# Designing a minibinder for a Pseudomonas lipoprotein

Target, a lipoprotein from Pseudomonas: MLKKMSSLFCLVLFAFALSGCGDDKGQEFVGRWTGENKTRMGKPTYVMDISKDGEVFHINLETTADIVGYGKMKKDLQRLEAKAESDSVLSMAGGLATMRLEGKVIHFDGTTYSRSK

Starting minibinder: SMSAEEIEKALKMLKEILENDGPEYALSNSRVIRGVLEDIKEDIKKLSGEEAKRLYKLYKEVKELNEILIVIRKIKNALQ

This is the structural model for those sequences.
């Protein structure tokens, strides 16, 4: 009796482990990422927070810049939703934009992002 | 709020930057500029007379340029 219950317990644990493996596509995108660019518009900086909820990735992109001639820092907050095409590619807006993970950096919209803490 | 002179200077600088560098801007940069232009529009509303009309015309020119660049960037991003 104890051996049968032990075997069933192991099978359930094994099945649970297998269920957990198959749905982590794009998990390496999750986290906070930062980037910056040089422009005559100032030096825009970017903070991108990526979270995963089921198959959907939520991206909060904050852009901050000191626009020449304006005299104040200006922020823009953009919210995007994406799906993973692979472990290294998210697609957004029905495939109208992509985000690519290469090594330890994300390439998106002409900007390179590094993971922050 | 900005004075009329400050508004005109800002709009002329933005126009020059967008005409020369705008096609290279990330979509997120153009969205920040859109926000600045809306703030400038609100400041223009506080002015009156021919000066306000002239500045509003310049604002519209710069805004239309920025919105065209946004569309172009969206298309470029879709083709990558």
């Amino acid at each position: 009796m104890l051996k049968k219950m032990s075997s069933l317990f192991c099978l359930v644990l094994f099945a649970f482990a297998l269920s957990g493996c198959g749905d982590d596509k794009g998990q390496e995108f999750v986290g906070r990422w930062t980037g910056e660019n040089k422009t005559r518009m100032g030096k825009p900086t970017y903070v991108m927070d990526i979270s995963k909820d089921g198959e959907v990735f939520h991206i909060n992109l904050e852009t901050t810049a000191d626009i020449v001639g304006y005299g104040k820092m200006k922020k823009d907050l953009q919210r995007l939703e994406a799906k993973a095409e692979s472990d290294s590619v998210l697609s957004m807006a029905g495939g109208l934009a992509t985000m690519r993970l290469e090594g330890k950096v994300i390439h998106f919209d002409g900007t390179t992002y590094s993971r922050s803490k | 709020s900005m004075s009329a002179e400050e508004i005109e200077k800002a709009l002329k600088m933005l126009k020059e930057i967008l005409e020369n560098d705008g096609p290279e801007y990330a979509l997120s940069n153009s969205r920040v500029i859109r926000g600045v232009l809306e703030d400038i529009k609100e400041d223009i509303k506080k002015l009156s007379g021919e000066e306000a009309k002239r500045l509003y015309k310049l604002y519209k020119e710069v805004k239309e340029l920025n919105e065209i660049l946004i569309v172009i960037r969206k298309i470029k991003n879709a083709l990558q």

All structures and binding effects here are computed, and only experiments could confirm them.

## Round 1: L14R

Binder L14, in helix 1, only grazes target I67. What happens with arginine here?

The calculation strongly disfavors it, and the starting design remains the parent, the best design so far. No reliable binding pose emerges, possibly because a charge sits badly in nonpolar surroundings.

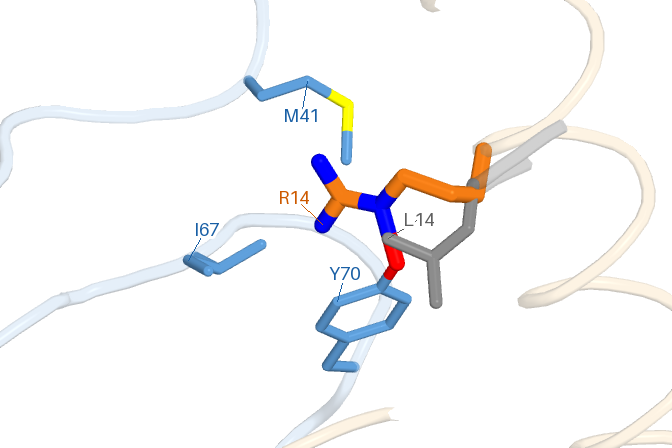
L14R near target M41, I67 and Y70, with the old side chain gray, the new one orange and target residues blue. Dashes in these pictures mark polar contacts in a single prediction; the text counts only contacts that most of the models share.

## Round 2: D39E

In helix 2, binder D39 packs against and hydrogen-bonds to target Y70, and forms a salt bridge with K74. Does a longer acid make a difference?

It brings a large predicted loss. E39 keeps those interactions and adds a salt bridge to target K72, so the contacts do not explain the result.

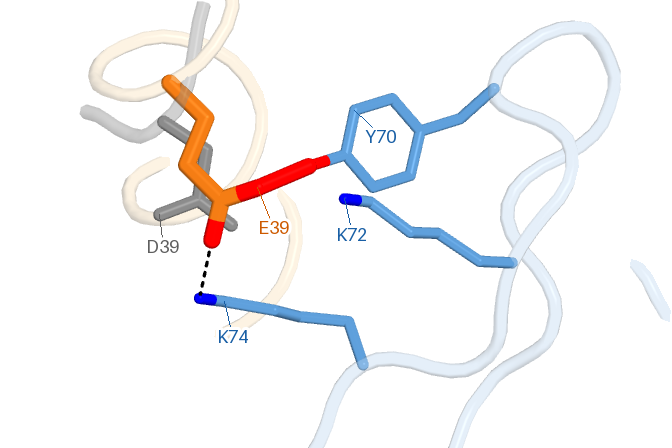
D39E with target Y70, K72 and K74.

## Round 3: E6T

Binder E6, in helix 1, has no consistent target contact. How does threonine fare?

The variant is a poorer predicted binder. T6 brushes target Y70, and binder I7 and A10 now lean on that ring, while D39 loses its hydrogen bond and packing there. The new contacts may be a poor trade for the old.

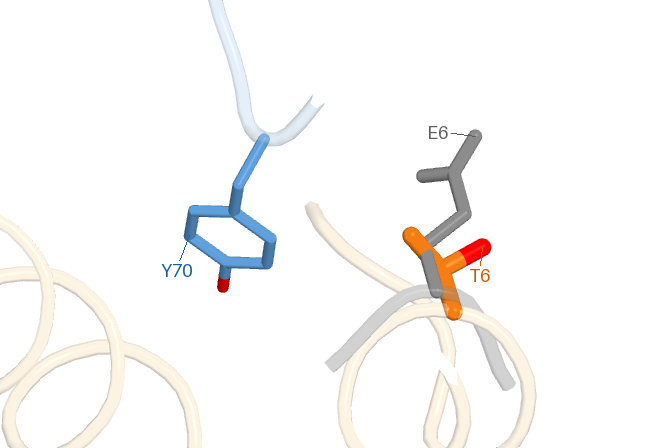
E6T with target Y70.

## Round 4: V36W

Binder V36, in helix 2, nestles against target I67, Y70 and K74. What does tryptophan do in its place?

The modelled interface deteriorates sharply. W36 retains only target Y70, and the binder loses D21's salt bridge and D39's hydrogen bond. The indole is probably too bulky for this space.

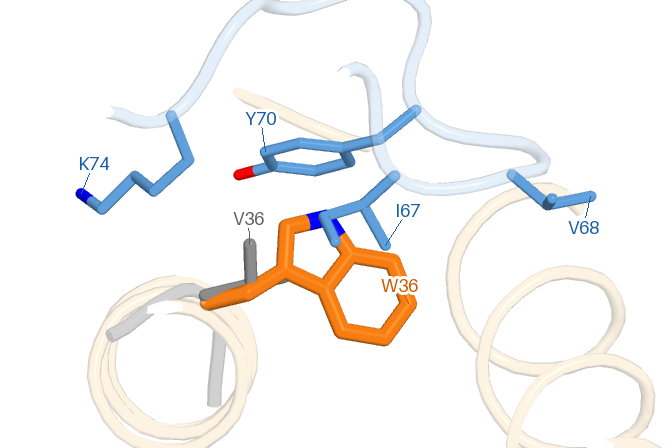
V36W among target I67, V68, Y70 and K74.

## Round 5: D39L

Binder D39 engages target Y70 and K74 through its carboxylate. What if it becomes leucine, similarly branched but nonpolar?

The predicted loss is large, and the model finds no dependable pose. Leucine can make neither polar bond. Together with D39E, this suggests that both charge and length matter.

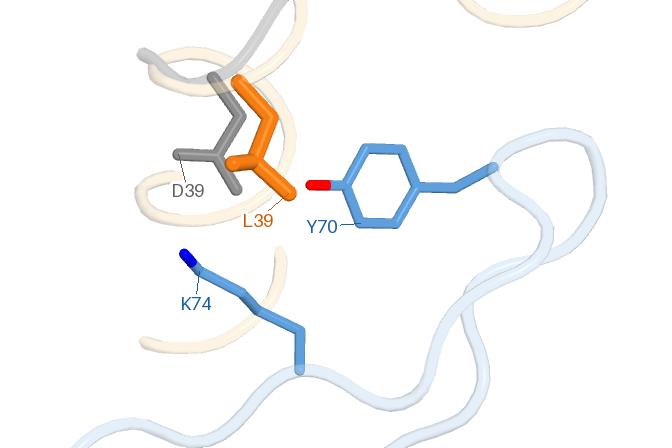
D39L laid onto the parent's pose, with target Y70 and K74.

## Round 6: R31N

Binder R31, in helix 2, lies against target D76 and Q78, forming a salt bridge with D76. How does a short, neutral amide compare?

It is disfavored by the calculation. N31 touches target D76 and hydrogen-bonds to Q78, which apparently does not make up for the missing salt bridge.

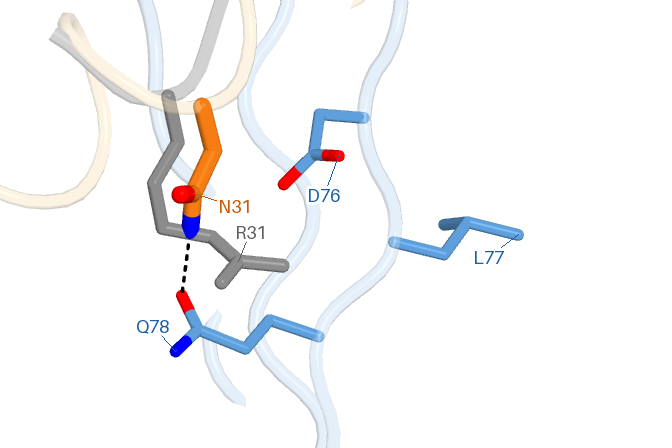
R31N with target D76, L77 and Q78.

## Round 7: A26P

Binder A26, in the loop before helix 2, rests on target D109. What does proline change?

The modelled interface improves, and A26P enters the parent. P26 touches the same target residue, so no new contact accounts for the gain. Proline restricts the backbone and may steady the neighboring backbone hydrogen bonds from binder L27 and S28 to target D109.

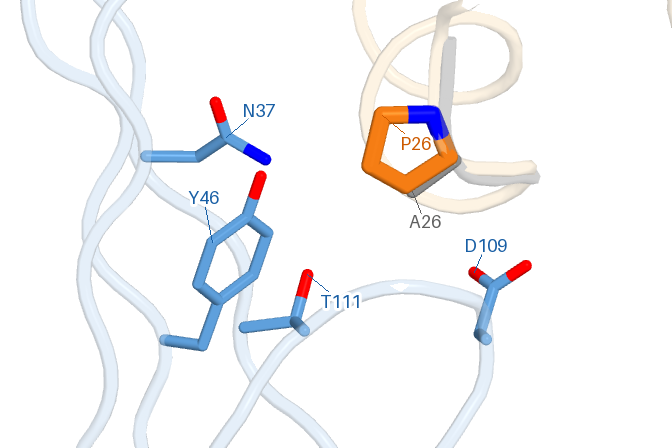
A26P with target N37, Y46, D109 and T111.

## Round 8: E24K

Binder E24, at the end of helix 1, makes no lasting contact with the target. Does reversing its charge matter?

Predicted binding is about the same, and the parent stays. K24 also lacks a steady partner, which probably explains the indifference.

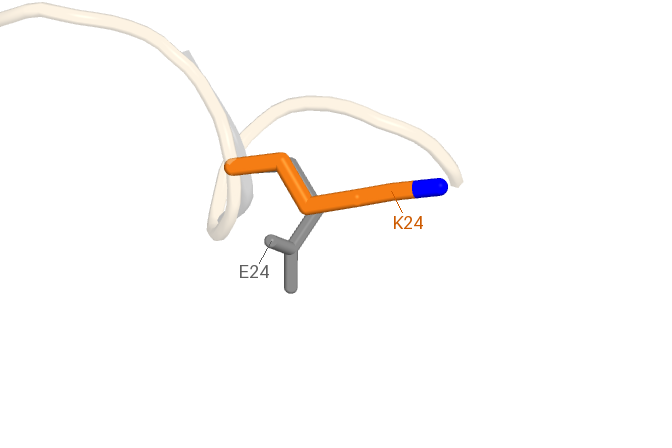
E24K, with no target residue close enough to draw.

## Round 9: R31H

In this parent, binder R31 contacts target D76 and Q78 as before and also hydrogen-bonds to the backbone of L77. What happens with histidine?

The result is a predicted loss. H31 packs against and hydrogen-bonds to target Q78 but gives up D76 and L77. Shorter and mostly neutral, histidine seems to lack the necessary reach and charge.

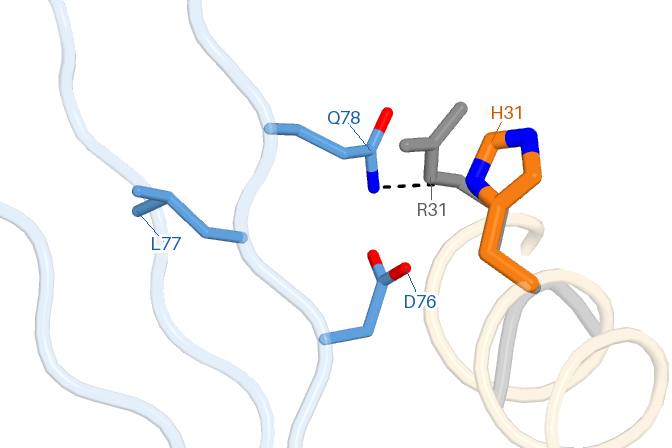
R31H beside target D76, L77 and Q78.

## Round 10: R31D

Binder R31 pairs its positive charge with target D76. How does aspartate behave there?

It makes a far poorer predicted binder. D31 puts a negative charge near target D76, and binder A78 loses its backbone hydrogen bond to target L96. Repulsion would explain why this replacement costs more than asparagine or histidine.

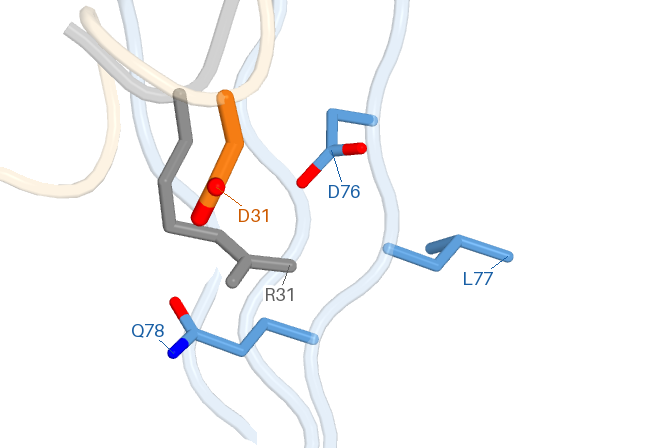
R31D with target D76, L77 and Q78.

## Round 11: S28A

Early in helix 2, binder S28 sits against target Y46 and T63 and hydrogen-bonds to D109 through both backbone and side chain. What follows from removing its hydroxyl?

The calculation favors the replacement, and S28A joins A26P in the parent. A28 keeps the packing and the backbone bond, while binder I17 gains contact with target R40. Alanine's preference for helices, and the ease of burying a methyl group, may outweigh the lost bond.

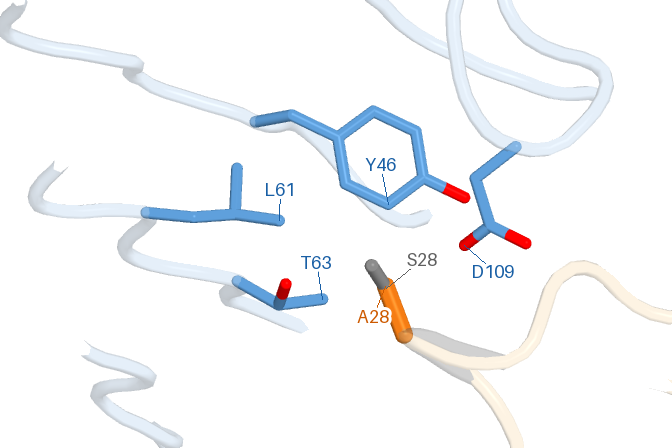
S28A with target Y46, L61, T63 and D109.

## Round 12: N29F

Binder N29, in helix 2, touches target M41 and P44 and hydrogen-bonds to Y46. How does an aromatic ring compare with the amide?

It gives a predicted gain, and N29F is carried forward too. F29 gives up the hydrogen bond but spreads across target T39, M41, G42, P44, A65 and I67, while binder L14 and L18 close in on target M41. The ring likely fills a largely nonpolar patch that asparagine only partly covers.

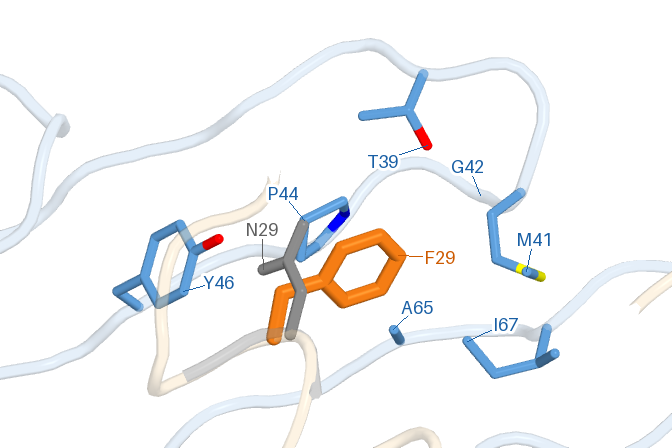
N29F among target T39, M41, G42, P44, Y46, A65 and I67.

## Round 13: P26A

Binder P26 still rests on target D109. With A28 and F29 in place, what does a return to alanine do?

The modelled interface deteriorates greatly, leaving no trustworthy pose, so proline stays. The starting design docks with alanine here, which suggests that one or both later replacements rely on the stiffer loop.

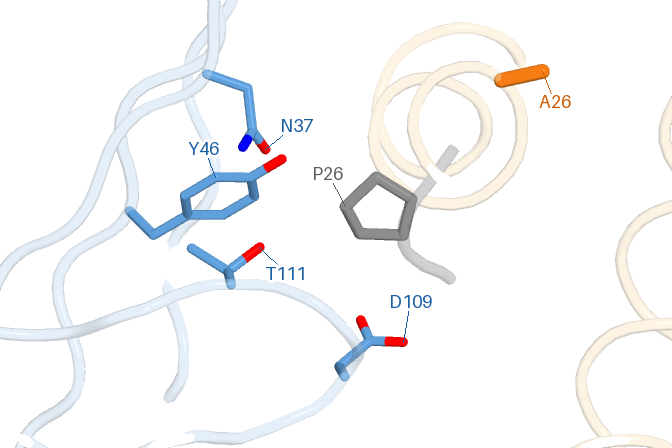
P26A laid onto the parent's pose, with target N37, Y46, D109 and T111.

## Round 14: M13V

Binder M13, in helix 1, leans on target V68. Does a shorter, branched side chain alter things?

The prediction hardly moves, and the parent is kept. V13 still reaches target V68, so methionine's length appears unnecessary.

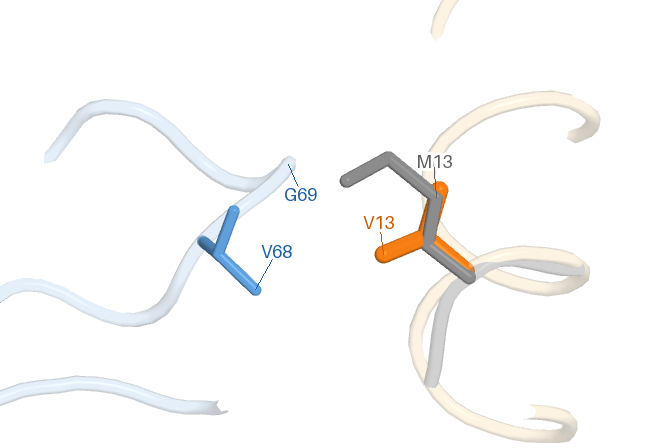
M13V with target V68 and G69.

## Round 15: M13T

What if binder M13, still against target V68, becomes the more polar threonine?

The calculation is essentially indifferent, and M13 remains. T13 also touches target V68, suggesting that this contact tolerates some polarity.

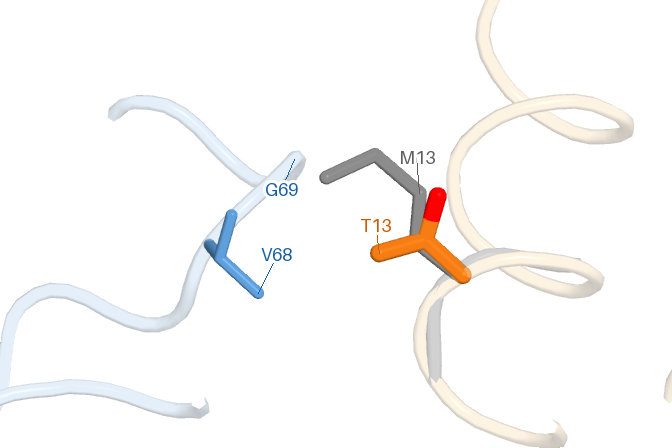
M13T beside target V68 and G69.

## Round 16: N20I

Binder N20, in helix 1, makes only glancing contact with target R40. How does nonpolar isoleucine fare?

Predicted binding stays roughly level, and the replacement is not kept. I20 likewise skims target R40, while binder E16 loses its salt bridge to that arginine. That bridge may contribute little.

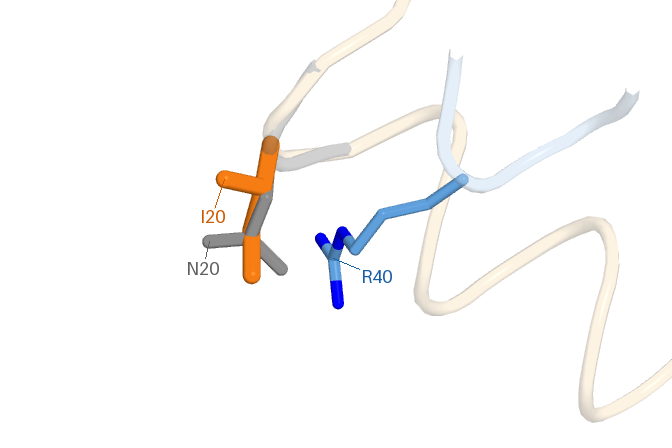
N20I with target R40.

## Round 17: Q80H

The binder's C-terminal Q80 hydrogen-bonds through its backbone to target R100. What effect does histidine have?

There is no clear predicted gain or loss, and Q80 stays. H80 loses the bond and lightly brushes target T98 and R100, so this end probably carries little of the interface.

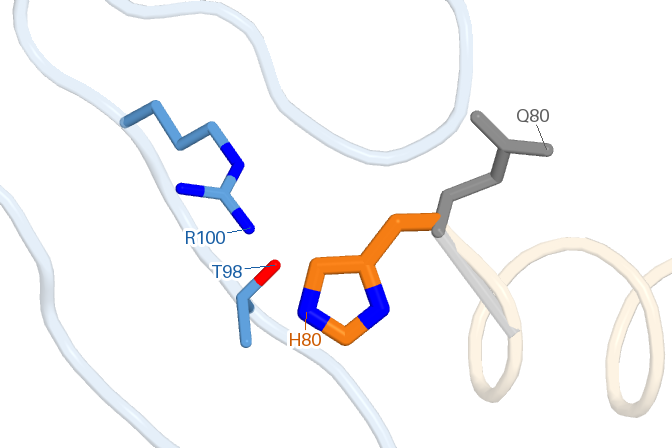
Q80H with target T98 and R100.

## The best design: A26P+S28A+N29F

The best design is a far better predicted binder than the start, and its interface is modelled with confidence.

Final sequence: SMSAEEIEKALKMLKEILENDGPEYPLAFSRVIRGVLEDIKEDIKKLSGEEAKRLYKLYKEVKELNEILIVIRKIKNALQ

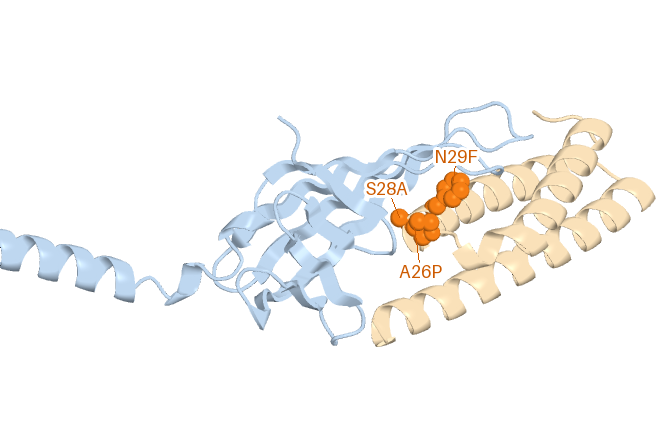
The whole final complex, with the target pale blue, the binder pale orange and the side chains of A26P+S28A+N29F as orange spheres.

## What this target wants from a binder

The predictions favor an interface carried by binder helix 2 and the loop leading into it. They prefer proline at 26, beside the backbone bonds to target D109, a small nonpolar alanine at 28, and phenylalanine at 29 to cover the patch around target M41, P44 and I67. Farther along, they favor a long, positive arginine at 31 for target D76, a compact valine at 36, and a short, acidic aspartate at 39 for target Y70 and K74.

Binder positions 13, 20, 24 and 80 tolerate the replacements tried, without predicted benefit. The calculation argues against threonine at 6, arginine at 14, a return to alanine at 26, shorter neutral or acidic side chains at 31, tryptophan's bulk at 36, and a longer acid or a nonpolar side chain at 39.